# Side-chain chemistry of a nanobody interface with an S24 family peptidase

This site on the S24 family peptidase of Faecalibacterium prausnitzii combines nonpolar strands with loops that expose backbone groups and charged side chains. A binder must cover the hydrophobic surface while giving hydrogen-bond partners to the polar groups it buries. All structures and binding outcomes here are computed predictions, not assay results.

Target sequence: MDGMEPRYHSGQIVWVKRCEELECGDIGIFVYDDCGYLKKYDEHTPDKSQAELLTDSYGVVHNQPVLVSLNTKYSPILISPEQRFEVVGKVLN

Starting nanobody: QVQLVESGGGLVQPGGSLRLSCAASRSISSDYFWGWYRQAPGKERESVASHFPNLFTYYADSVKGRFTISRDNAKNTVYLQMNSLKPEDTAVYYCTTNDMYYGDPSWGQGTQVTVSS

The two are predicted to dock like this:
Amino acid sequence: MDGMEPRYHSGQIVWVKRCEELECGDIGIFVYDDCGYLKKYDEHTPDKSQAELLTDSYGVVHNQPVLVSLNTKYSPILISPEQRFEVVGKVLN
Amino acid sequence: QVQLVESGGGLVQPGGSLRLSCAASRSISSDYFWGWYRQAPGKERESVASHFPNLFTYYADSVKGRFTISRDNAKNTVYLQMNSLKPEDTAVYYCTTNDMYYGDPSWGQGTQVTVSS
Repeated sequence: MDGMEPRYHSGQIVWVKRCEELECGDIGIFVYDDCGYLKKYDEHTPDKSQAELLTDSYGVVHNQPVLVSLNTKYSPILISPEQRFEVVGKVLN
Repeated sequence: QVQLVESGGGLVQPGGSLRLSCAASRSISSDYFWGWYRQAPGKERESVASHFPNLFTYYADSVKGRFTISRDNAKNTVYLQMNSLKPEDTAVYYCTTNDMYYGDPSWGQGTQVTVSS
């Protein structure tokens, strides 16, 4: 569990609630681009390269989901709307 | 990188059962996600089962109650037990694994499942 140190360690029991939406700061499990992740959920205003993909038909630019490791040595994963993204559940502890 | 080899596919009649195997080339830590995906001709690849060891297992609605993922750590193998098979389950089935923190997936070659009278 190196990417989630110091909060989560290998062999630790983790409780998960099935849900499809998270708040910023929640820890969750996800499937993105056919990969499974254990990360913190966040959102940011997309940069120019992503903004068009996140703009709806009314011209509103929506925040981009971002998956963040608690171990800061791992880069955040910016969720592209061109790839499948699913929130699988919320980690409760 | 770990190498994955799927096996156990074949031709089966509706209502039948198959067990797919996904053998890893080495021992895989509990930090790894395992997935089963399938792709039918002319369709997009879709998730069948997602297994987060010691956390959660999720199944697509279309297979819930019929398919079960399991793991045998001694054999470095993940299984998909498929019961009550239907023609719509016909597809090439793929297994995948990745480090839940880094990603970087490994994929198997796929195994054909055909459900037909």

Numbering runs sequentially along each chain, without an antibody scheme. Initially, the binder's CDR2 covers target Val14, Val16, Ile29, Val31 and Val88, while CDR3 follows target Cys35 to Lys39 and reaches the N-terminus. Framework Glu44 and Arg45 form salt bridges with target Arg84 and Asp34. Each variant is built from and compared with the incumbent, the best design so far.

## N98T/M100R

The complex bearing N98T/M100R is likely far looser than the starting one. Binder Asn98 and Met100 originally hydrogen-bond to the backbone of target Gly36 and Leu38. The variant has no reliable pose, so disruption of this pairing is only an inference.

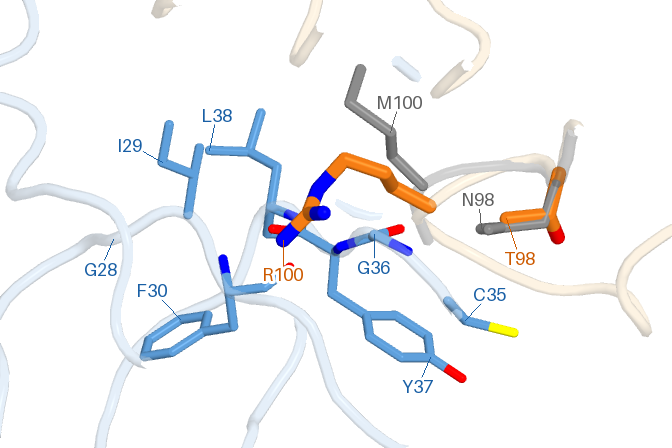
N98T/M100R laid onto the earlier pose near target Cys35 to Leu38, with old side chains gray, new ones orange and target residues blue. Dashes in these pictures mark polar contacts in a single prediction; the discussion ignores those that don't recur across predictions.

## D31N/Y102P/P105Y

Against the incumbent, D31N/Y102P/P105Y is predicted to bind far more weakly. Binder Asp31 originally bonds to the backbone of target Met1, Tyr102 grazes target Tyr37, and Pro105 rests on target Cys35. No dependable pose emerges; relocating a proline may reshape CDR3.

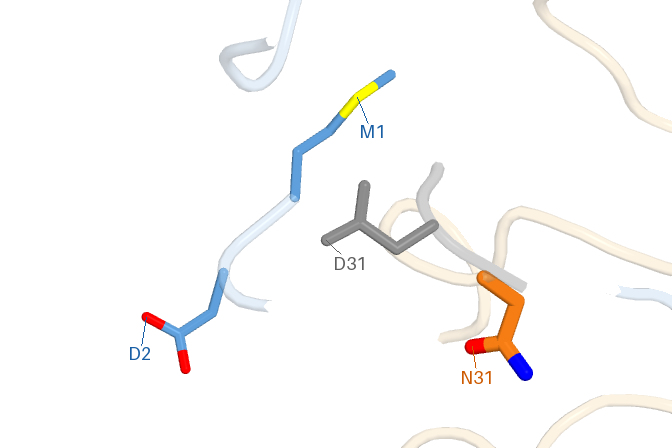
D31N superposed on the earlier pose beside target Met1 and Asp2.

## D31F/M100W

D31F/M100W seems to hurt predicted binding severely. Phenylalanine cannot form a side-chain hydrogen bond to target Met1, and tryptophan may be too bulky where binder Met100 meets target Tyr37 and Leu38. The variant cannot be placed with confidence.

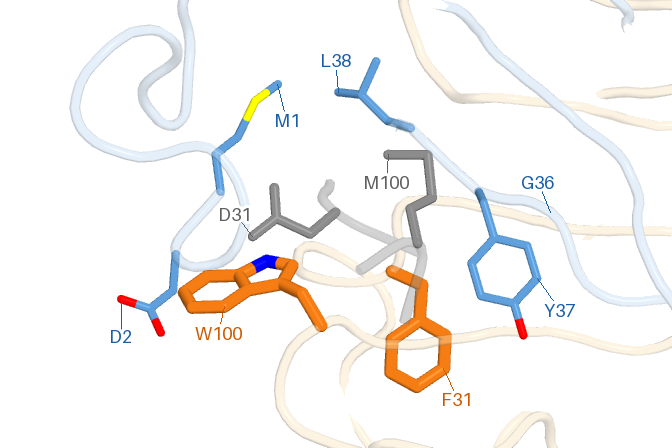
D31F/M100W overlaid on the earlier pose near target Met1, Tyr37 and Leu38.

## F33N/Y101R

The computed consequence of F33N/Y101R is a large loss in binding. Two binder rings disappear: Phe33 from target Val31, Cys35 and Gly36, and Tyr101 from target Met1, Gly3, Met4 and Leu38. Without a trustworthy pose, the roles of their polar replacements remain unknown.

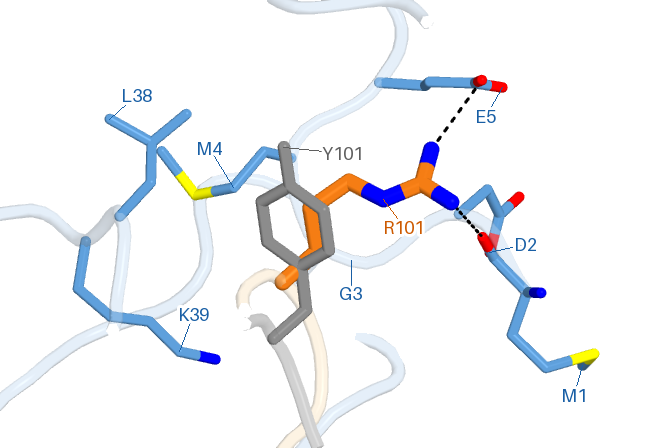
Y101R with target Met1, Gly3, Met4 and Leu38.

## Y101L/G103R

Predicted binding worsens greatly with Y101L/G103R. Binder Leu101 keeps the backbone hydrogen bond to target Lys39 but none of the tyrosine's packing. Arg103 finds no steady partner and may restrict a loop conformation that glycine allows.

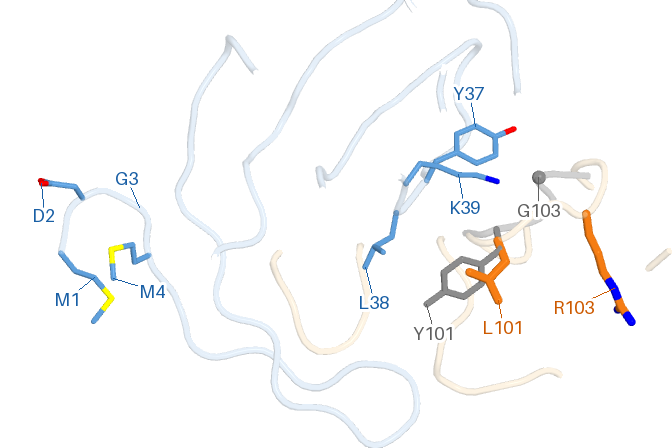
Y101L/G103R near target Met1, Met4, Tyr37 and Lys39.

## Y101V/G103T

With Y101V/G103T, the complex is likely much looser than the incumbent's. Beta-branched residues replace the binder's Tyr101 and a glycine that skims target Tyr37. They may strain CDR3, although no reliable pose supports that reading.

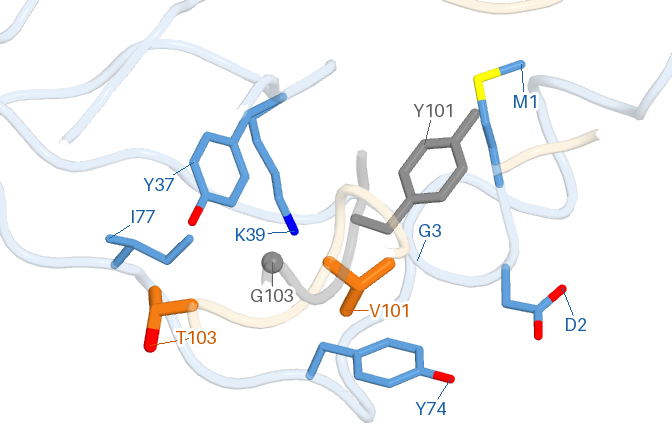
Y101V/G103T beside target Gly3, Tyr37, Lys39 and Tyr74.

## Y58R/Y102F

Y58R/Y102F is predicted to be roughly equivalent to the incumbent and is not retained. Binder Arg58 turns a hydrogen bond with target Glu86 into a salt bridge but approaches target Arg18, so attraction and repulsion may cancel. Binder Phe102 trades a glancing contact with target Tyr37 for packing against target Tyr74.

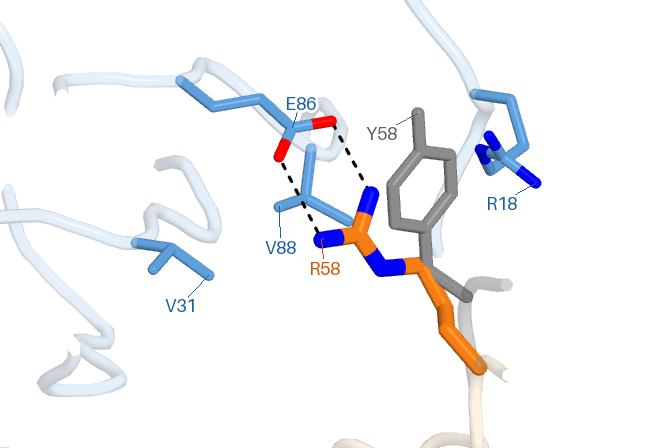
Y58R among target Arg18, Val31, Glu86 and Val88.

## M100L/Y101W

M100L/Y101W appears to damage modelled binding badly. Binder Trp101 reproduces the tyrosine's contacts, whereas Leu100 keeps target Tyr37 but loses both packing and the backbone hydrogen bond with target Leu38. That loss is a plausible cause, though neither mutation is isolated.

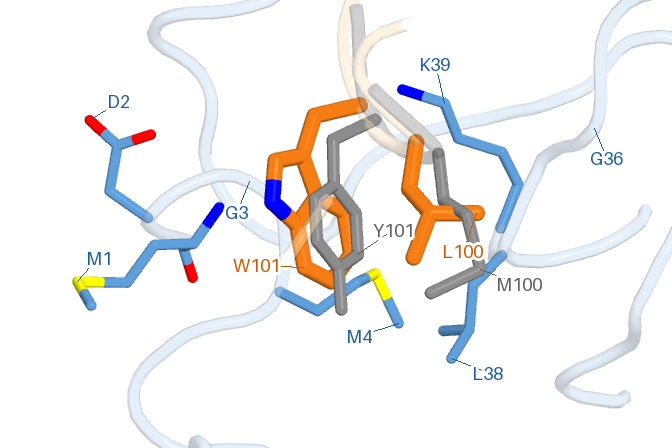
M100L/Y101W with target Met1, Met4, Leu38 and Lys39.

## F56N/Y101I

For F56N/Y101I, the expected consequence is a loss in binding. Binder Asn56 gives up the ring's contacts with target Val16, Arg18, Ile29 and Val88, a largely nonpolar patch that probably suits an amide poorly. Binder Ile101 retains most of the tyrosine's partners, exchanging target Leu38 for Tyr74.

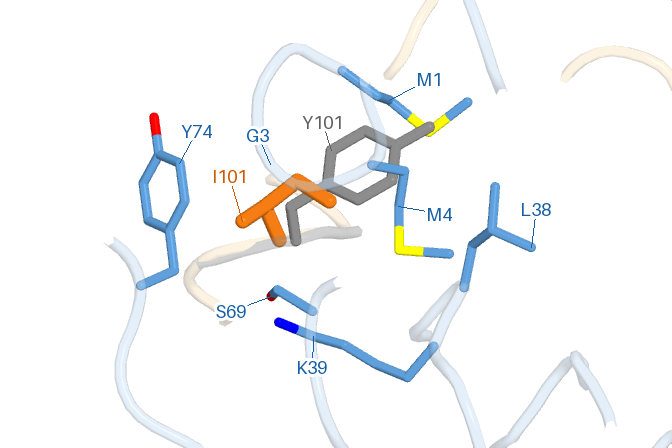
Y101I near target Met1, Met4, Leu38 and Tyr74.

## N98F/D99H

Modelled binding worsens sharply with N98F/D99H. Binder Asn98 lies against target Cys35 and bonds to the Gly36 backbone, which binder Asp99 only brushes. Phenylalanine adds bulk and removes the amide, possibly spoiling this fit, but no credible pose results.

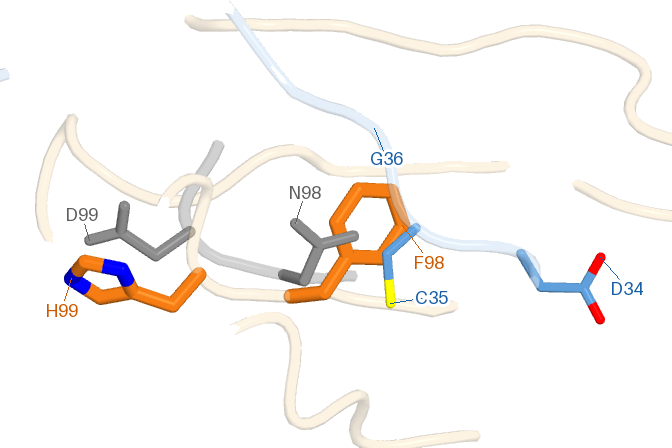
N98F/D99H beside target Asp34, Cys35 and Gly36.

## L55I/Y102R

The complex bearing L55I/Y102R is likely tighter, and this variant becomes the incumbent. Binder Ile55 keeps target Val14 and shifts from Val16 to Ile29. Binder Arg102 lies against target Tyr74, where the tyrosine only grazed target Tyr37, and binder Ser30 gains a bond to the target's Gly11 backbone. Better aliphatic fit or arginine-aromatic packing could each contribute.

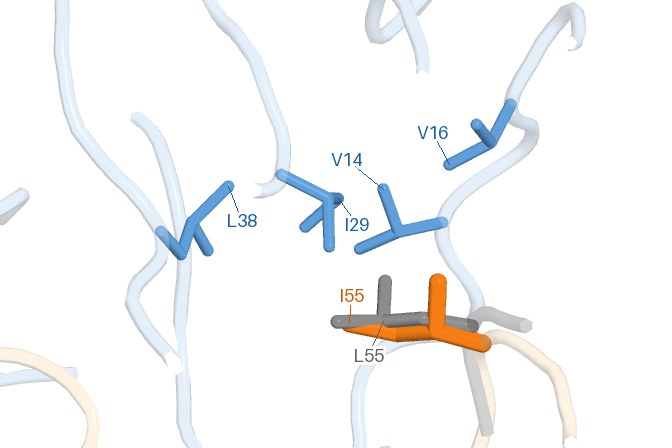
L55I with target Val14, Val16, Ile29 and Leu38.

## N54S/N98L

Relative to the new incumbent, N54S/N98L is predicted to be far weaker. Binder Asn54 pairs with target Val14 through the backbone, which serine could in principle preserve. Leu98, however, has no polar side chain to offer target Gly36. The pose is too uncertain to confirm either expectation.

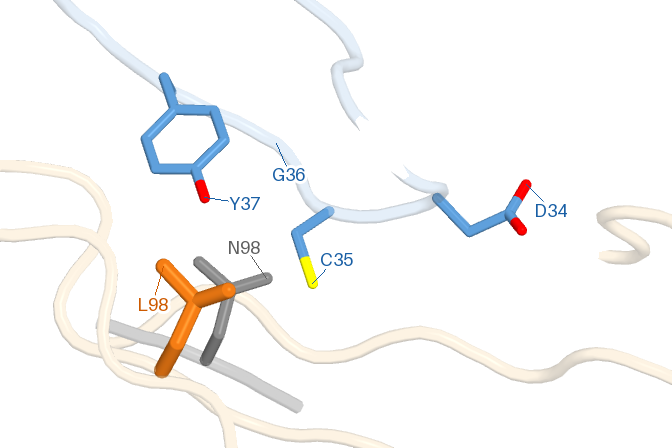
N98L near target Asp34 to Tyr37.

## M100R/Y101R

M100R/Y101R seems to hurt computed binding greatly. Adjacent positive charges replace side chains that cover target Met1, Met4, Tyr37, Leu38 and Tyr74. Burying them beside binder Arg102 may be costly, but the variant yields no settled pose.

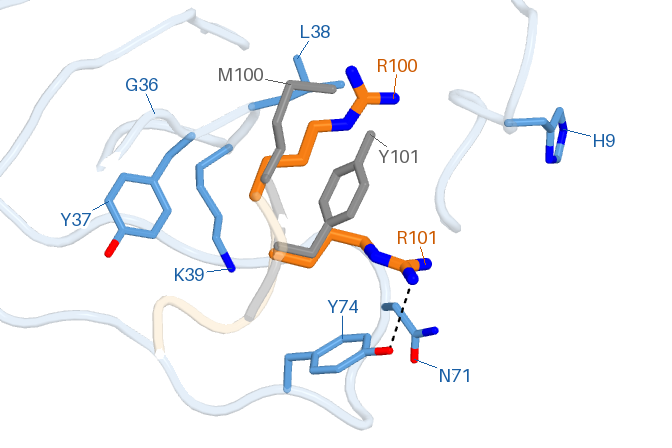
M100R/Y101R with target Tyr37, Leu38, Lys39 and Tyr74.

## F33R/Y58V/Y101S

F33R/Y58V/Y101S brings a predicted gain in binding, and all three mutations carry forward. Binder Arg33 preserves packing on target Cys35 and Gly36 and adds a hydrogen bond to the Asp34 backbone. Binder Val58 settles against target Arg18, which the incumbent's tyrosine hardly reaches.

Binder Ser101 sheds much of the ring's packing but bonds to the target's Gly3 backbone, retaining Lys39 and Tyr74 as partners. The new bonds to loop backbone may outweigh the lost aromatic surface, though the contributions cannot be separated.

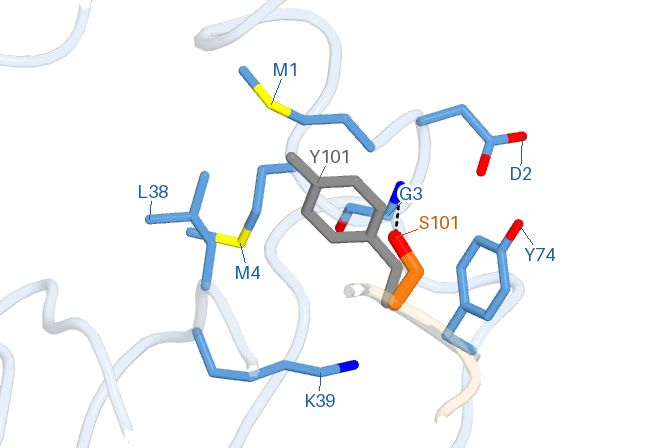
Y101S beside target Met1, Gly3, Lys39 and Tyr74.

## N98D/S101K

Expected binding is much worse with N98D/S101K. Binder Asp98 keeps the asparagine's contacts, while Lys101 exchanges the bond to target Gly3 for a salt bridge with Asp2 and a bond to Tyr74. These contacts do not explain the decline; desolvating the new charges might.

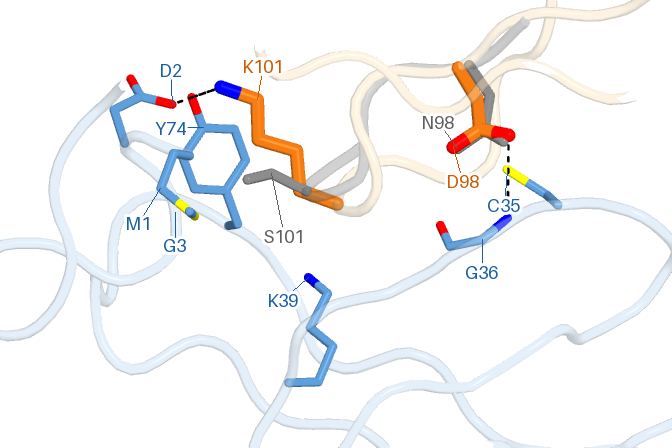
N98D/S101K near target Asp2, Cys35, Gly36 and Tyr74.

## D99T/S101N

The D99T/S101N complex is likely looser than the incumbent's. Binder position 99 stays marginal to the interface. Asn101 gains hydrogen bonds to target Lys39 and Ser69 but loses the one to the Gly3 backbone, suggesting that extra bonds need not improve the fit.

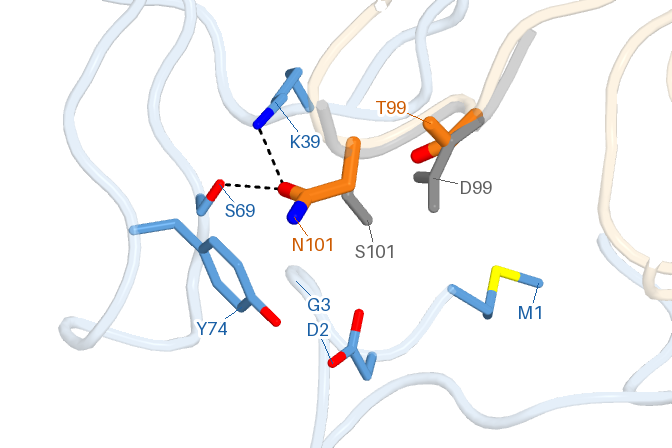
D99T/S101N with target Gly3, Lys39, Ser69 and Tyr74.

## D31S/F56V

Against the incumbent, D31S/F56V is predicted to be stronger, and it takes over. Binder Ser31 stays on target Met1 but releases Ser10, while binder Ser30 gains bonds to target Ser10 and Gly11. Binder Val56 only skims the patch that phenylalanine covered, and Phe52 gains contact with target Val31. The smaller residues may let their neighbors seat better.

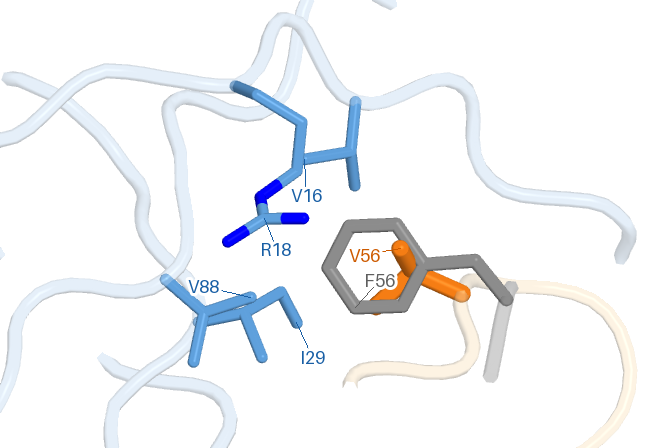
F56V beside target Val16, Arg18, Ile29 and Val88.

## S31D/N98T

S31D/N98T appears to harm predicted binding severely. Binder Asp31 reclaims target Ser10 at the expense of binder Ser30. Thr98 keeps the asparagine's contacts, yet binder Arg33 and Phe52 lose target Cys35 and Val31, respectively. Earlier incumbents tolerate Asp31, which casts suspicion on Thr98 without isolating it.

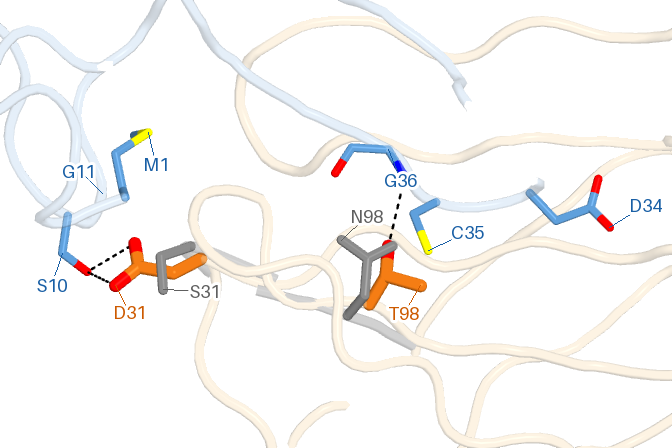
S31D/N98T near target Met1, Ser10, Cys35 and Gly36.

## F52L/I55L

The modelled consequence of F52L/I55L is a large loss in binding. Binder Leu52 keeps target Ile29 and gains Val88 but leaves Val31 and Gly36. Binder Leu55 loses steady contact with target Val14 and Ile29, and the framework salt bridge to target Arg84 disappears. Since Leu55 does pack in the starting design, the combination may unseat CDR2 in this background.

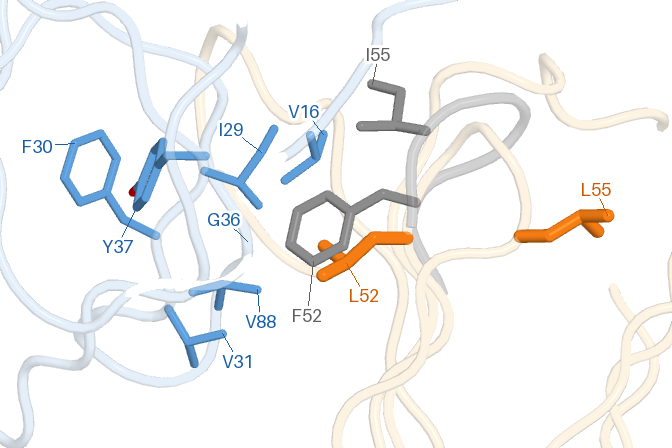
F52L/I55L with target Ile29, Val31, Gly36 and Val88.

## The resulting design

The best design is the D31S/F56V variant, which carries D31S/F33R/L55I/F56V/Y58V/Y101S/Y102R relative to the start. It is predicted to bind far better than the starting nanobody, with a confidently modelled interface.

Final sequence: QVQLVESGGGLVQPGGSLRLSCAASRSISSSYRWGWYRQAPGKERESVASHFPNIVTVYADSVKGRFTISRDNAKNTVYLQMNSLKPEDTAVYYCTTNDMSRGDPSWGQGTQVTVSS

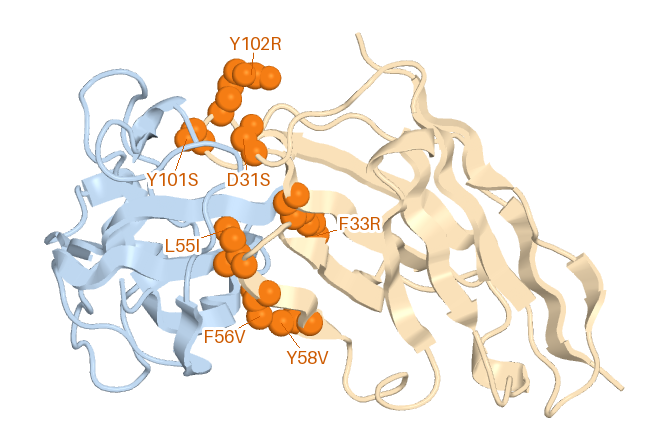
The whole final complex, with the target pale blue, the binder pale orange and side chains that differ from the start as orange spheres.

## What the target wants from a binder

The predictions favor a CDR3 that follows the target strand from Cys35 to Lys39, with a neutral amide at binder Asn98 and a flexible, nonpolar Met100. Every variant replacing either fares far worse, although always alongside other mutations. In CDR2, they favor aromatic Phe52 and branched Ile55 over target Val14, Ile29 and Val31, while valine suffices at binder positions 56 and 58.

Around this core, the favored side chains hydrogen-bond to target loops: binder Ser30 to Ser10 and Gly11, binder Arg33 to Asp34, and binder Ser101 to Met1 and Gly3. Binder Ser31 and Arg102 rest on target Met1 and Tyr74, and both framework salt bridges remain.

The predictions disfavor combinations that put charge at binder positions 98, 100 or 101, remove the Phe52 ring, or alter the glycine and proline pattern of CDR3. They favor small or well-placed polar groups facing exposed target backbone, arranged around a preserved hydrophobic core.